# A nanobody interface with a bacterial nucleotidyltransferase domain

The target is a bacterial polymerase beta nucleotidyltransferase domain-containing protein.

Target sequence: MKADEVISRVADLCREHGAKKVILYGSRAKGTAGERSDIDIAVSGGADFDELLEKVEELPTLYSVDLLNMDTCRNDLLMEDIKQYGREI

Starting nanobody, numbered sequentially: EVQLVESGGGVVQPGGSLRLSCAASGFTISKHKMYWYRQAAGIERELIASITPLGITVYVDSVKGRFTISRDNSENTMYLQMNSLRAEDTGLYYCATREQYYDRGRMVWGQGTLVTVSS

The predicted pose of the binder on its target:
């Protein structure tokens, strides 16, 4: 699976599990990602996050997916980065 | 505390085989996606294989059909069986997992085990 396909599949899983917003962030959102860069995705809006994590972990991909629950995030610097550079998908 | 320790590296001739081990402590390997990376001198680490909690495996094309990832849950250990080794397989091999810490993940690495394929 190519990175764009993985991002699309993760976004679908997020919405299936109740996410109202799905945001790509990190190097891929900033345009600085290499081919092997992690995929950083944030969700908000009441997703069933524990079940979502289980489903994302089962995706048959070589890409490492870092999934963030914005509803419970306590990292202000990370939230500012997402607000400034994140891309809703 | 999550720890990963690789072993099993060594010197082999082209066409030879090695089996690497990744012993895990501080977590249950069957509940996490696990990864094998390798790093040749002067190059960034390359993800080469992964195994999901349910046991689904994925490989990069350069190792597909030659390398097999597996695990022994009773020993909390992941393996990489490397067959038909080539000179370009030479490098430092790492196992890794993503640990969910607070509200974000981070990669946890082993120290690496060296594989040298030379004639």
């Amino acid at each position: 699976m190519k990175a764009d396909e993985v991002i699309s599949r993760v976004a679908d899983l997020c919405r299936e599990h109740g996410a109202k917003k799905v945001i790509l962030y990190g190097s891929r959102a900033k345009g600085t990602a290499g081919e092997r860069s992690d995929i950083d995705i944030a969700v908000s809006g009441g997703a069933d996050f524990d079940e979502l994590l289980e489903k994302v972990e089962e995706l048959p991909t070589l890409y490492s997916v870092d999934l963030l629950n914005m509803d419970t995030c306590r990292n202000d610097l990370l939230m500012e980065d997402i607000k400034q550079y994140g891309r809703e998908i | 505390e999550v720890q990963l320790v690789e072993s099993g590296g060594g010197v082999v001739q082209p066409g030879g085989s090695l089996r690497l081990s990744c012993a895990a402590s501080g977590f249950t390997i069957s509940k996490h996606k696990m990864y094998w990376y390798r790093q040749a001198a002067g190059i960034e680490r390359e993800l080469i294989a992964s195994i999901t909690p349910l046991g689904i495996t994925v490989y990069v094309d350069s190792v597909k059909g030659r390398f097999t990832i597996s695990r022994d849950n009773s020993e909390n250990t992941m393996y990489l069986q490397m067959n038909s080794l080539r000179a370009e397989d030479t490098g430092l091999y790492y196992c890794a997992t993503r640990e969910q810490y607070y509200d974000r993940g981070r990669m946890v690495w082993g120290q690496g085990t060296l594989v040298t394929v030379s004639s």

All structures and effects on binding described here are computed predictions, not measurements.

## The CDR2 and CDR3 contacts

The first design changes binder proline 53 to alanine in CDR2, where the proline rests against target Glu58. This binder is predicted to underperform its parent, the best design so far. It cannot be placed reliably on the target, perhaps because the proline ring helps hold the loop in shape.

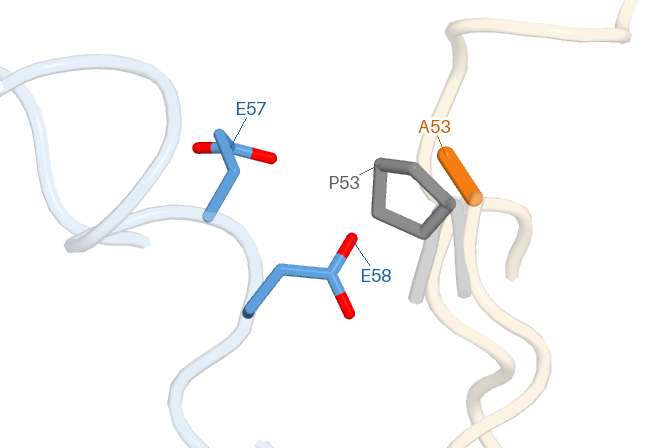
Proline 53 to alanine, with the old side chain gray, the new one orange, and target Glu57 and Glu58 blue. Only one of the repeated predictions is pictured each time, with dashes for its possible hydrogen bonds; the text follows the consensus of the predictions, so the two can differ.

Arginine 104 to leucine replaces a CDR3 residue that grazes target Asp66, Leu68 and Leu78. The edit weakens predicted affinity, and the binding geometry becomes uncertain. Despite the nearby leucines, a polar side chain may be preferable beside the target's aspartate.

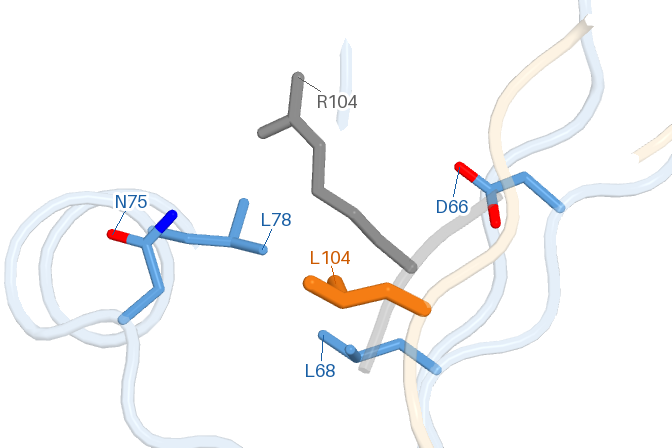
Arginine 104 to leucine, with target Asp66, Leu68, Asn75 and Leu78.

The next design combines proline 53 to histidine, valine 58 to isoleucine, arginine 98 to lysine and arginine 104 to methionine. Besides the contacts of binder Pro53 and Arg104, this involves Val58, which lies against target Pro60 and Leu62, and Arg98, which forms salt bridges with target Asp38 and Asp66 and a hydrogen bond with Ser64. For this combination, predicted binding is lower. No dependable complex emerges and no single edit can be blamed. The starting design remains the parent.

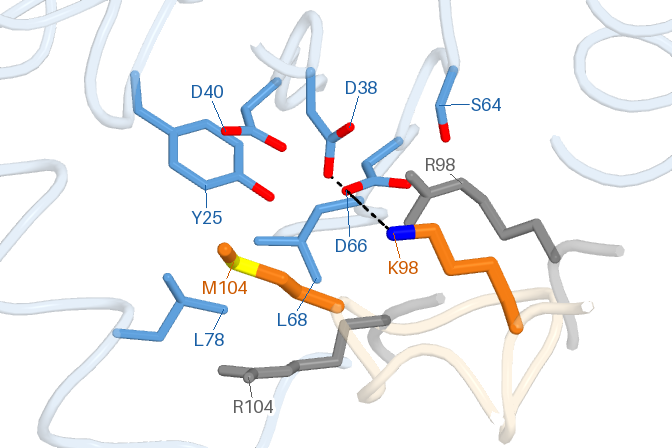
Arginine 98 to lysine and arginine 104 to methionine, with target Asp38, Ser64, Asp66 and Leu68.

## The hydrophobic patch and the adjoining strand

Lysine 33 to methionine comes with glutamine 100 to tyrosine. In CDR1, Lys33 contacts target Glu57 and hydrogen-bonds to the backbone of Leu59 and Thr61, while in CDR3, Gln100 only brushes target Leu53 and Leu67. The pair is predicted to be highly beneficial for binding, and this design becomes the parent.

Met33 packs against target Thr61. Tyr100 covers target Phe49, Leu53 and Leu67 and hydrogen-bonds to the Leu67 backbone. Elsewhere, binder Thr52 and Ile56 settle against target Pro60, and binder Asp103 loses its bond to the backbone of target Arg74. Burying a ring on a hydrophobic patch plausibly helps, though the two edits cannot be credited separately.

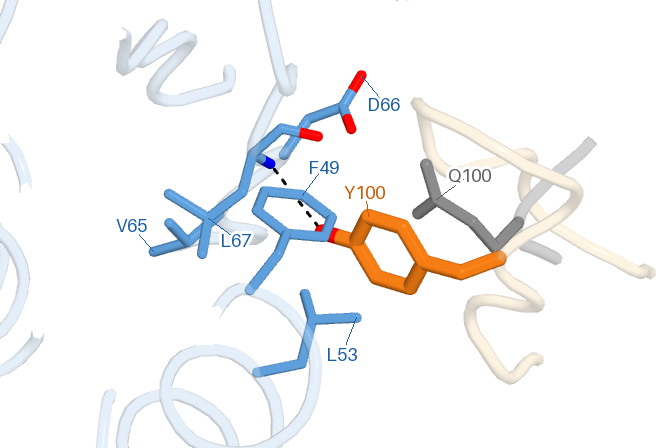
Glutamine 100 to tyrosine, with target Phe49, Leu53 and Leu67.

Tyrosine 100 to isoleucine exchanges the ring on that patch for a branched aliphatic group. The variant is predicted to bind far less tightly than the parent and has no well-defined placement. Hydrophobicity alone seems insufficient, since isoleucine lacks both the flat face and the hydrogen-bonding group.

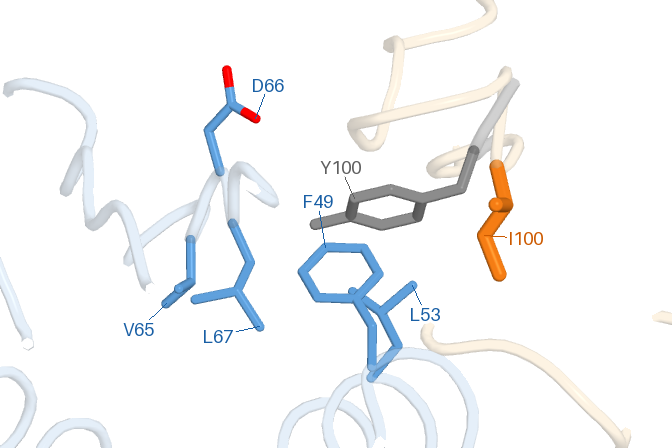
Tyrosine 100 to isoleucine, with target Phe49, Leu53 and Leu67.

Aspartate 103 to serine alters a CDR3 residue that touches target Thr72 and Cys73 and pairs, backbone to backbone, with Asn69. The binder with serine is predicted to outbind the parent and replaces it. Ser103 keeps these contacts and also packs against target Asn69. A small, uncharged side chain probably sits more easily at this strand end.

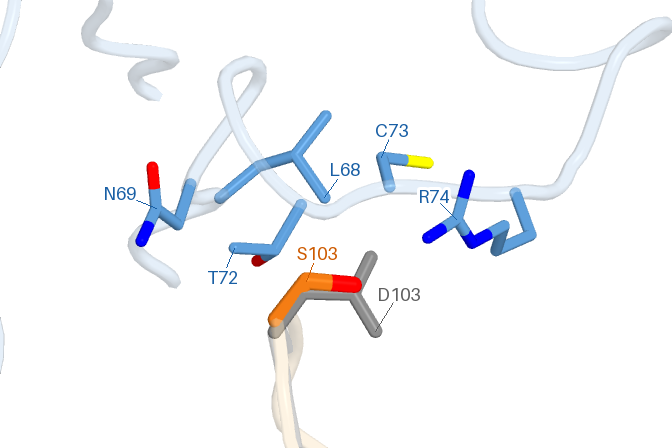
Aspartate 103 to serine, with target Asn69, Thr72 and Cys73.

## Across the helix, loop and strand

Leucine 54 to lysine is paired with tyrosine 100 to histidine. Binder Leu54 leans on Glu58 of the target helix and hydrogen-bonds to it through its own backbone, while Tyr100 occupies the hydrophobic patch. Together the edits sharply weaken predicted affinity. Without a trustworthy model of the complex, this design alone cannot show which is responsible.

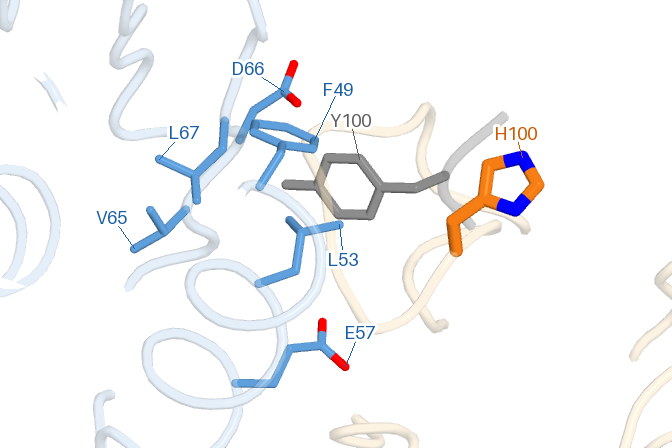
Tyrosine 100 to histidine, laid onto the parent's pose, with target Phe49, Leu53 and Leu67.

Another design makes the edits valine 58 to phenylalanine, arginine 98 to phenylalanine, serine 103 to histidine and methionine 107 to glutamine. On the target, the old residues respectively meet Pro60 and Leu62, Asp38 and Asp66, the Asn69 region and, faintly, Ser64. For this set, predicted binding is much lower. The binder finds no settled position, and either lost salt bridges or crowding by the new rings could be the cause.

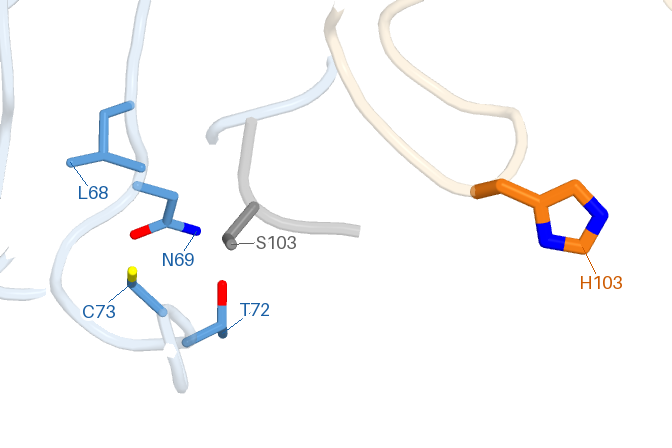
Serine 103 to histidine, laid onto the parent's pose, with target Asn69, Thr72 and Cys73.

Tyrosine 35 to glutamine, threonine 52 to tryptophan, valine 58 to methionine and serine 103 to asparagine come next. Binder Tyr35 skims target residues 63 to 65, Thr52 hydrogen-bonds to target Glu58 and shares Pro60 with binder Val58, and Ser103 adjoins target Asn69. The combination is expected to be strongly detrimental to binding. Its contacts cannot be read reliably, although replacing a small hydroxyl donor with tryptophan is one plausible cost.

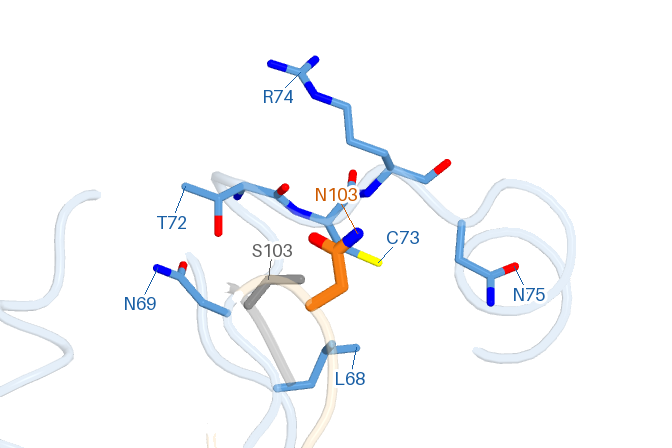
Serine 103 to asparagine, laid onto the parent's pose, with target Asn69, Thr72 and Cys73.

Leucine 54 to lysine now appears alone, beside target Glu58. This variant is predicted to bind about as tightly as the parent, which stays. Lys54 preserves the packing and the backbone hydrogen bond, and binder Lys31 gains a salt bridge to target Glu54. A bond made through the backbone probably depends little on the side chain.

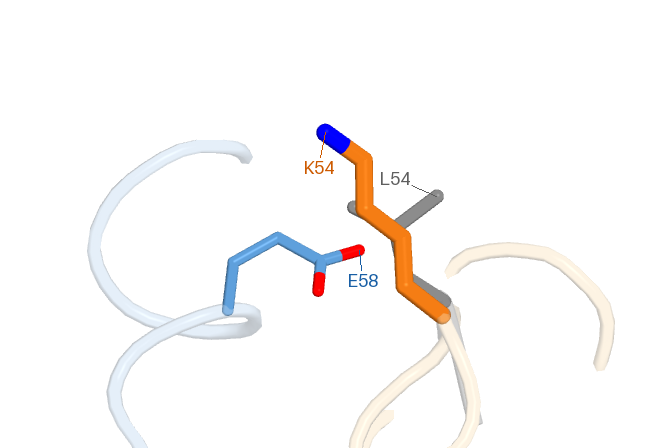
Leucine 54 to lysine, with target Glu58.

Tyrosine 100 to asparagine puts a small amide where the ring meets target Phe49, Leu53 and Leu67. This binder is predicted to underperform the parent by a wide margin, with no convincing bound arrangement. Asparagine can form hydrogen bonds but presumably covers too little of the patch.

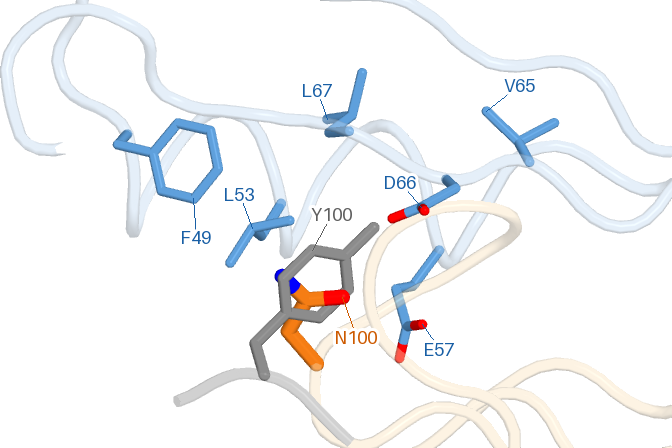
Tyrosine 100 to asparagine, laid onto the parent's pose, with target Phe49, Leu53 and Leu67.

Leucine 54 to lysine and tyrosine 100 to histidine return, joined by tyrosine 35 to threonine and tyrosine 59 to methionine. Binder Tyr35 and Tyr59 have only glancing contacts, with target residues 63 to 65 and Leu62 respectively. The set improves predicted affinity, and all four edits are carried forward.

Thr35 has no steady contact, Met59 still grazes target Leu62, Lys54 holds target Glu58, and His100 retains packing only with target Leu53. Binder Lys31 and Arg104 gain salt bridges to target Glu54 and Asp66 respectively, while binder Val60 leaves target Leu62. Since the edits at 54 and 100 fare poorly as a pair in the same parent, one or both of those at 35 and 59 evidently change how the pair is accommodated. The contacts do not show how.

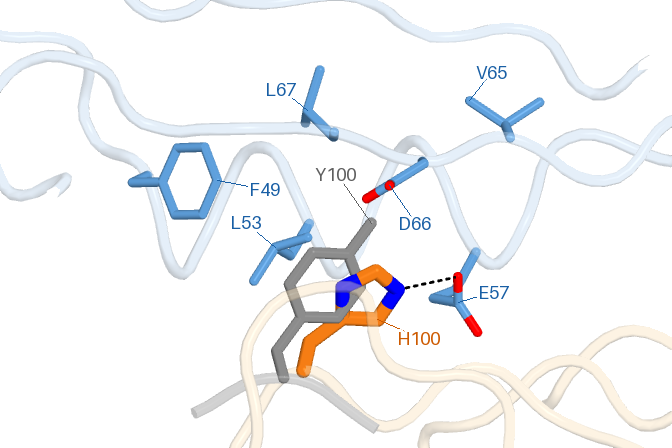
Tyrosine 100 to histidine, with target Phe49, Leu53 and Leu67.

Methionine 33 to serine and lysine 54 to arginine both face the end of the target helix. Met33 lies against target Glu57 and Thr61, and Lys54 against target Glu58. For this pair, predicted binding is lower. Arg54 keeps the lysine's contacts, whereas Ser33 hydrogen-bonds to target Glu57 without the methionine's packing. Binder Ser50 loses its bond to the target Thr61 backbone, although binder Val58 and Val60 gain contacts on that loop. Lost bulk at 33 is a likely cause but is not isolated.

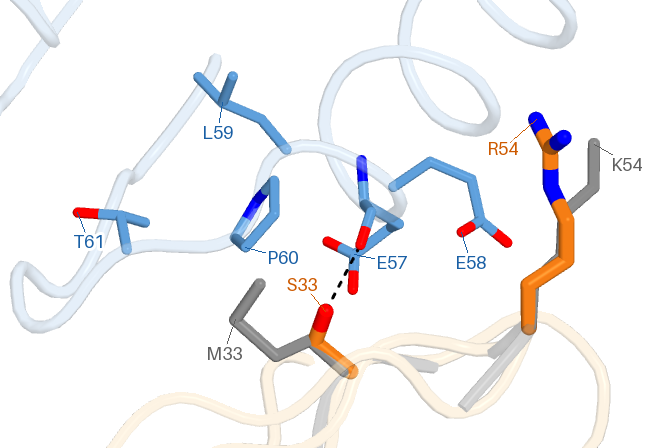
Methionine 33 to serine and lysine 54 to arginine, with target Glu57, Glu58 and Thr61.

## CDR3 and the aspartate pair

Glutamate 99 to leucine changes a binder residue with no steady target contact. The edit is predicted to be beneficial for binding and joins the parent. Leu99 makes no steady contact either, but neighbouring His100 gains a hydrogen bond to the backbone of target Leu67. The effect may be indirect, through loop shape or the removal of negative charge near an acidic surface.

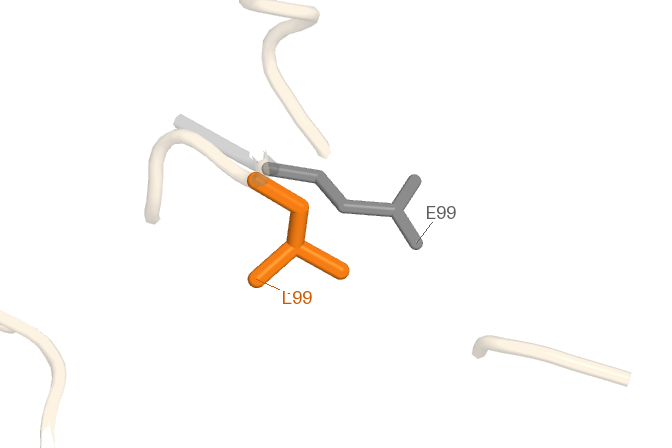
Glutamate 99 to leucine, with no target residue close enough to be drawn.

Arginine 98 to valine replaces the residue that bridges target Asp38 and Asp66 and hydrogen-bonds to Ser64 and the Val65 backbone. The variant is predicted to bind much less tightly than the parent. Val98 merely brushes the target, and renewed contact between binder Val60 and target Leu62 does not compensate. The site appears to need arginine's reach, charge and hydrogen-bond donors.

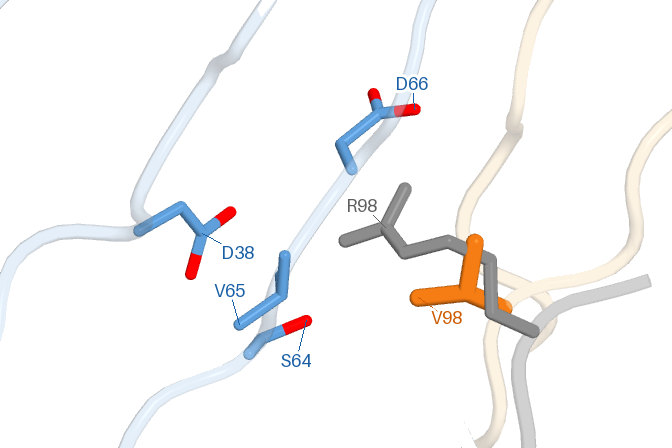
Arginine 98 to valine, with target Asp38, Ser64, Val65 and Asp66.

Arginine 104 to histidine alters a residue that now rests on target Leu68. The edit leaves predicted affinity essentially as is and is not retained. His104 makes the same contact, suggesting that another sizeable polar side chain can serve here.

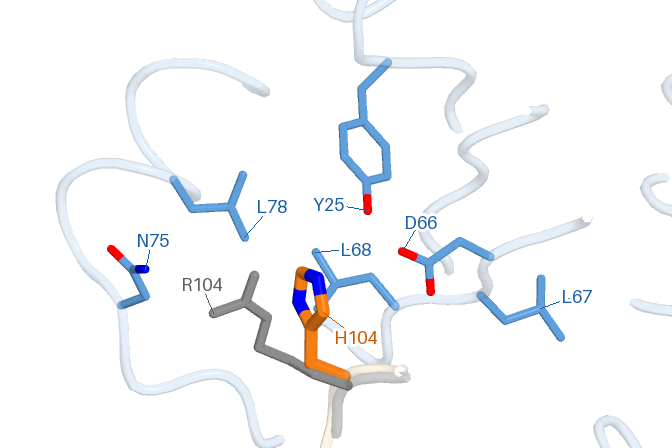
Arginine 104 to histidine, with target Asp66, Leu68 and Leu78.

Tyrosine 102 to valine accompanies glycine 105 to lysine. Binder Tyr102 lightly touches target Phe49 and Thr72, and Gly105 skirts target Asp66 and Leu67. The pair is expected to be very detrimental to binding. Val102 and Lys105 keep faint contacts with target Thr72 and Asp66 respectively, and binder Ser103 loses its packing against target Asn69. The loop may depend on glycine's flexibility, though valine could also distort it.

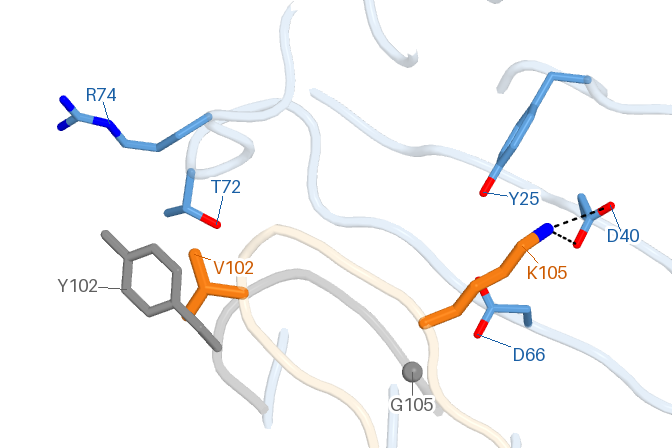
Glycine 105 to lysine and tyrosine 102 to valine, with target Tyr25, Asp40, Asp66, Thr72 and Arg74.

Tyrosine 102 to glutamate changes only the ring near target Phe49 and Thr72. This binder is predicted to match the parent, which is kept. Glu102 has the same marginal contacts, so the ring seems dispensable. That points toward position 105 in the preceding design, without clearing valine.

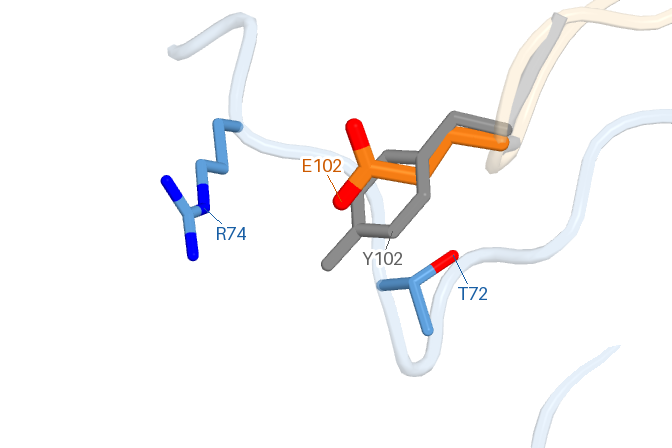
Tyrosine 102 to glutamate, with target Thr72 and Arg74.

Arginine 98 to asparagine substitutes a neutral amide for the charge between target Asp38 and Asp66. The edit weakens predicted affinity. Asn98 keeps the hydrogen bond to the target Val65 backbone but loses the salt bridges, while binder His100 gains packing against target Leu67. The surviving bond may explain why asparagine costs less than valine.

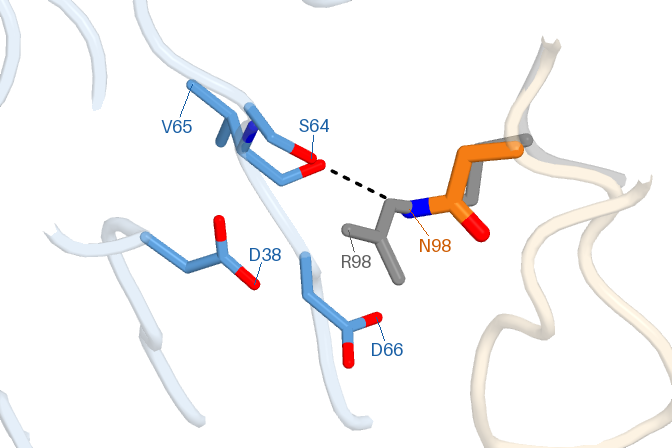
Arginine 98 to asparagine, with target Asp38, Ser64, Val65 and Asp66.

## The whole interface

The best design, predicted to bind far better than the start, differs from it by Met33, Thr35, Lys54, Met59, Leu99, His100 and Ser103. Its interface is modelled with confidence.

Final sequence: EVQLVESGGGVVQPGGSLRLSCAASGFTISKHMMTWYRQAAGIERELIASITPKGITVMVDSVKGRFTISRDNSENTMYLQMNSLRAEDTGLYYCATRLHYYSRGRMVWGQGTLVTVSS

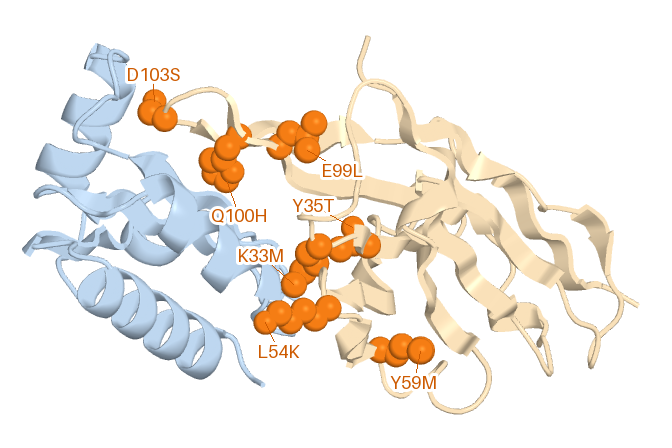
The final complex, with the target pale blue, the binder pale orange and the side chains that differ from the start as orange spheres.

The predictions favor arginine at binder position 98, facing target Asp38 and Asp66. At 100 they favor a ring that can both cover target Phe49 and Leu53 and hydrogen-bond to the Leu67 backbone: tyrosine, or histidine when Thr35 and Met59 accompany it. Small, neutral serine suits position 103, and leucine is preferred to glutamate at 99.

Along target residues 57 to 62, the favored binder offers Met33, Pro53 and Val58 for packing and Ser50 and Thr52 for hydrogen bonds, although only the proline is tested alone. There is some freedom at binder positions 54 (leucine or lysine), 102 (tyrosine or glutamate) and 104 (arginine or histidine).

The predictions argue against short, neutral residues at 98, isoleucine or asparagine at 100, alanine at 53, leucine at 104 and, less certainly, serine at 33 or a long side chain in place of Gly105.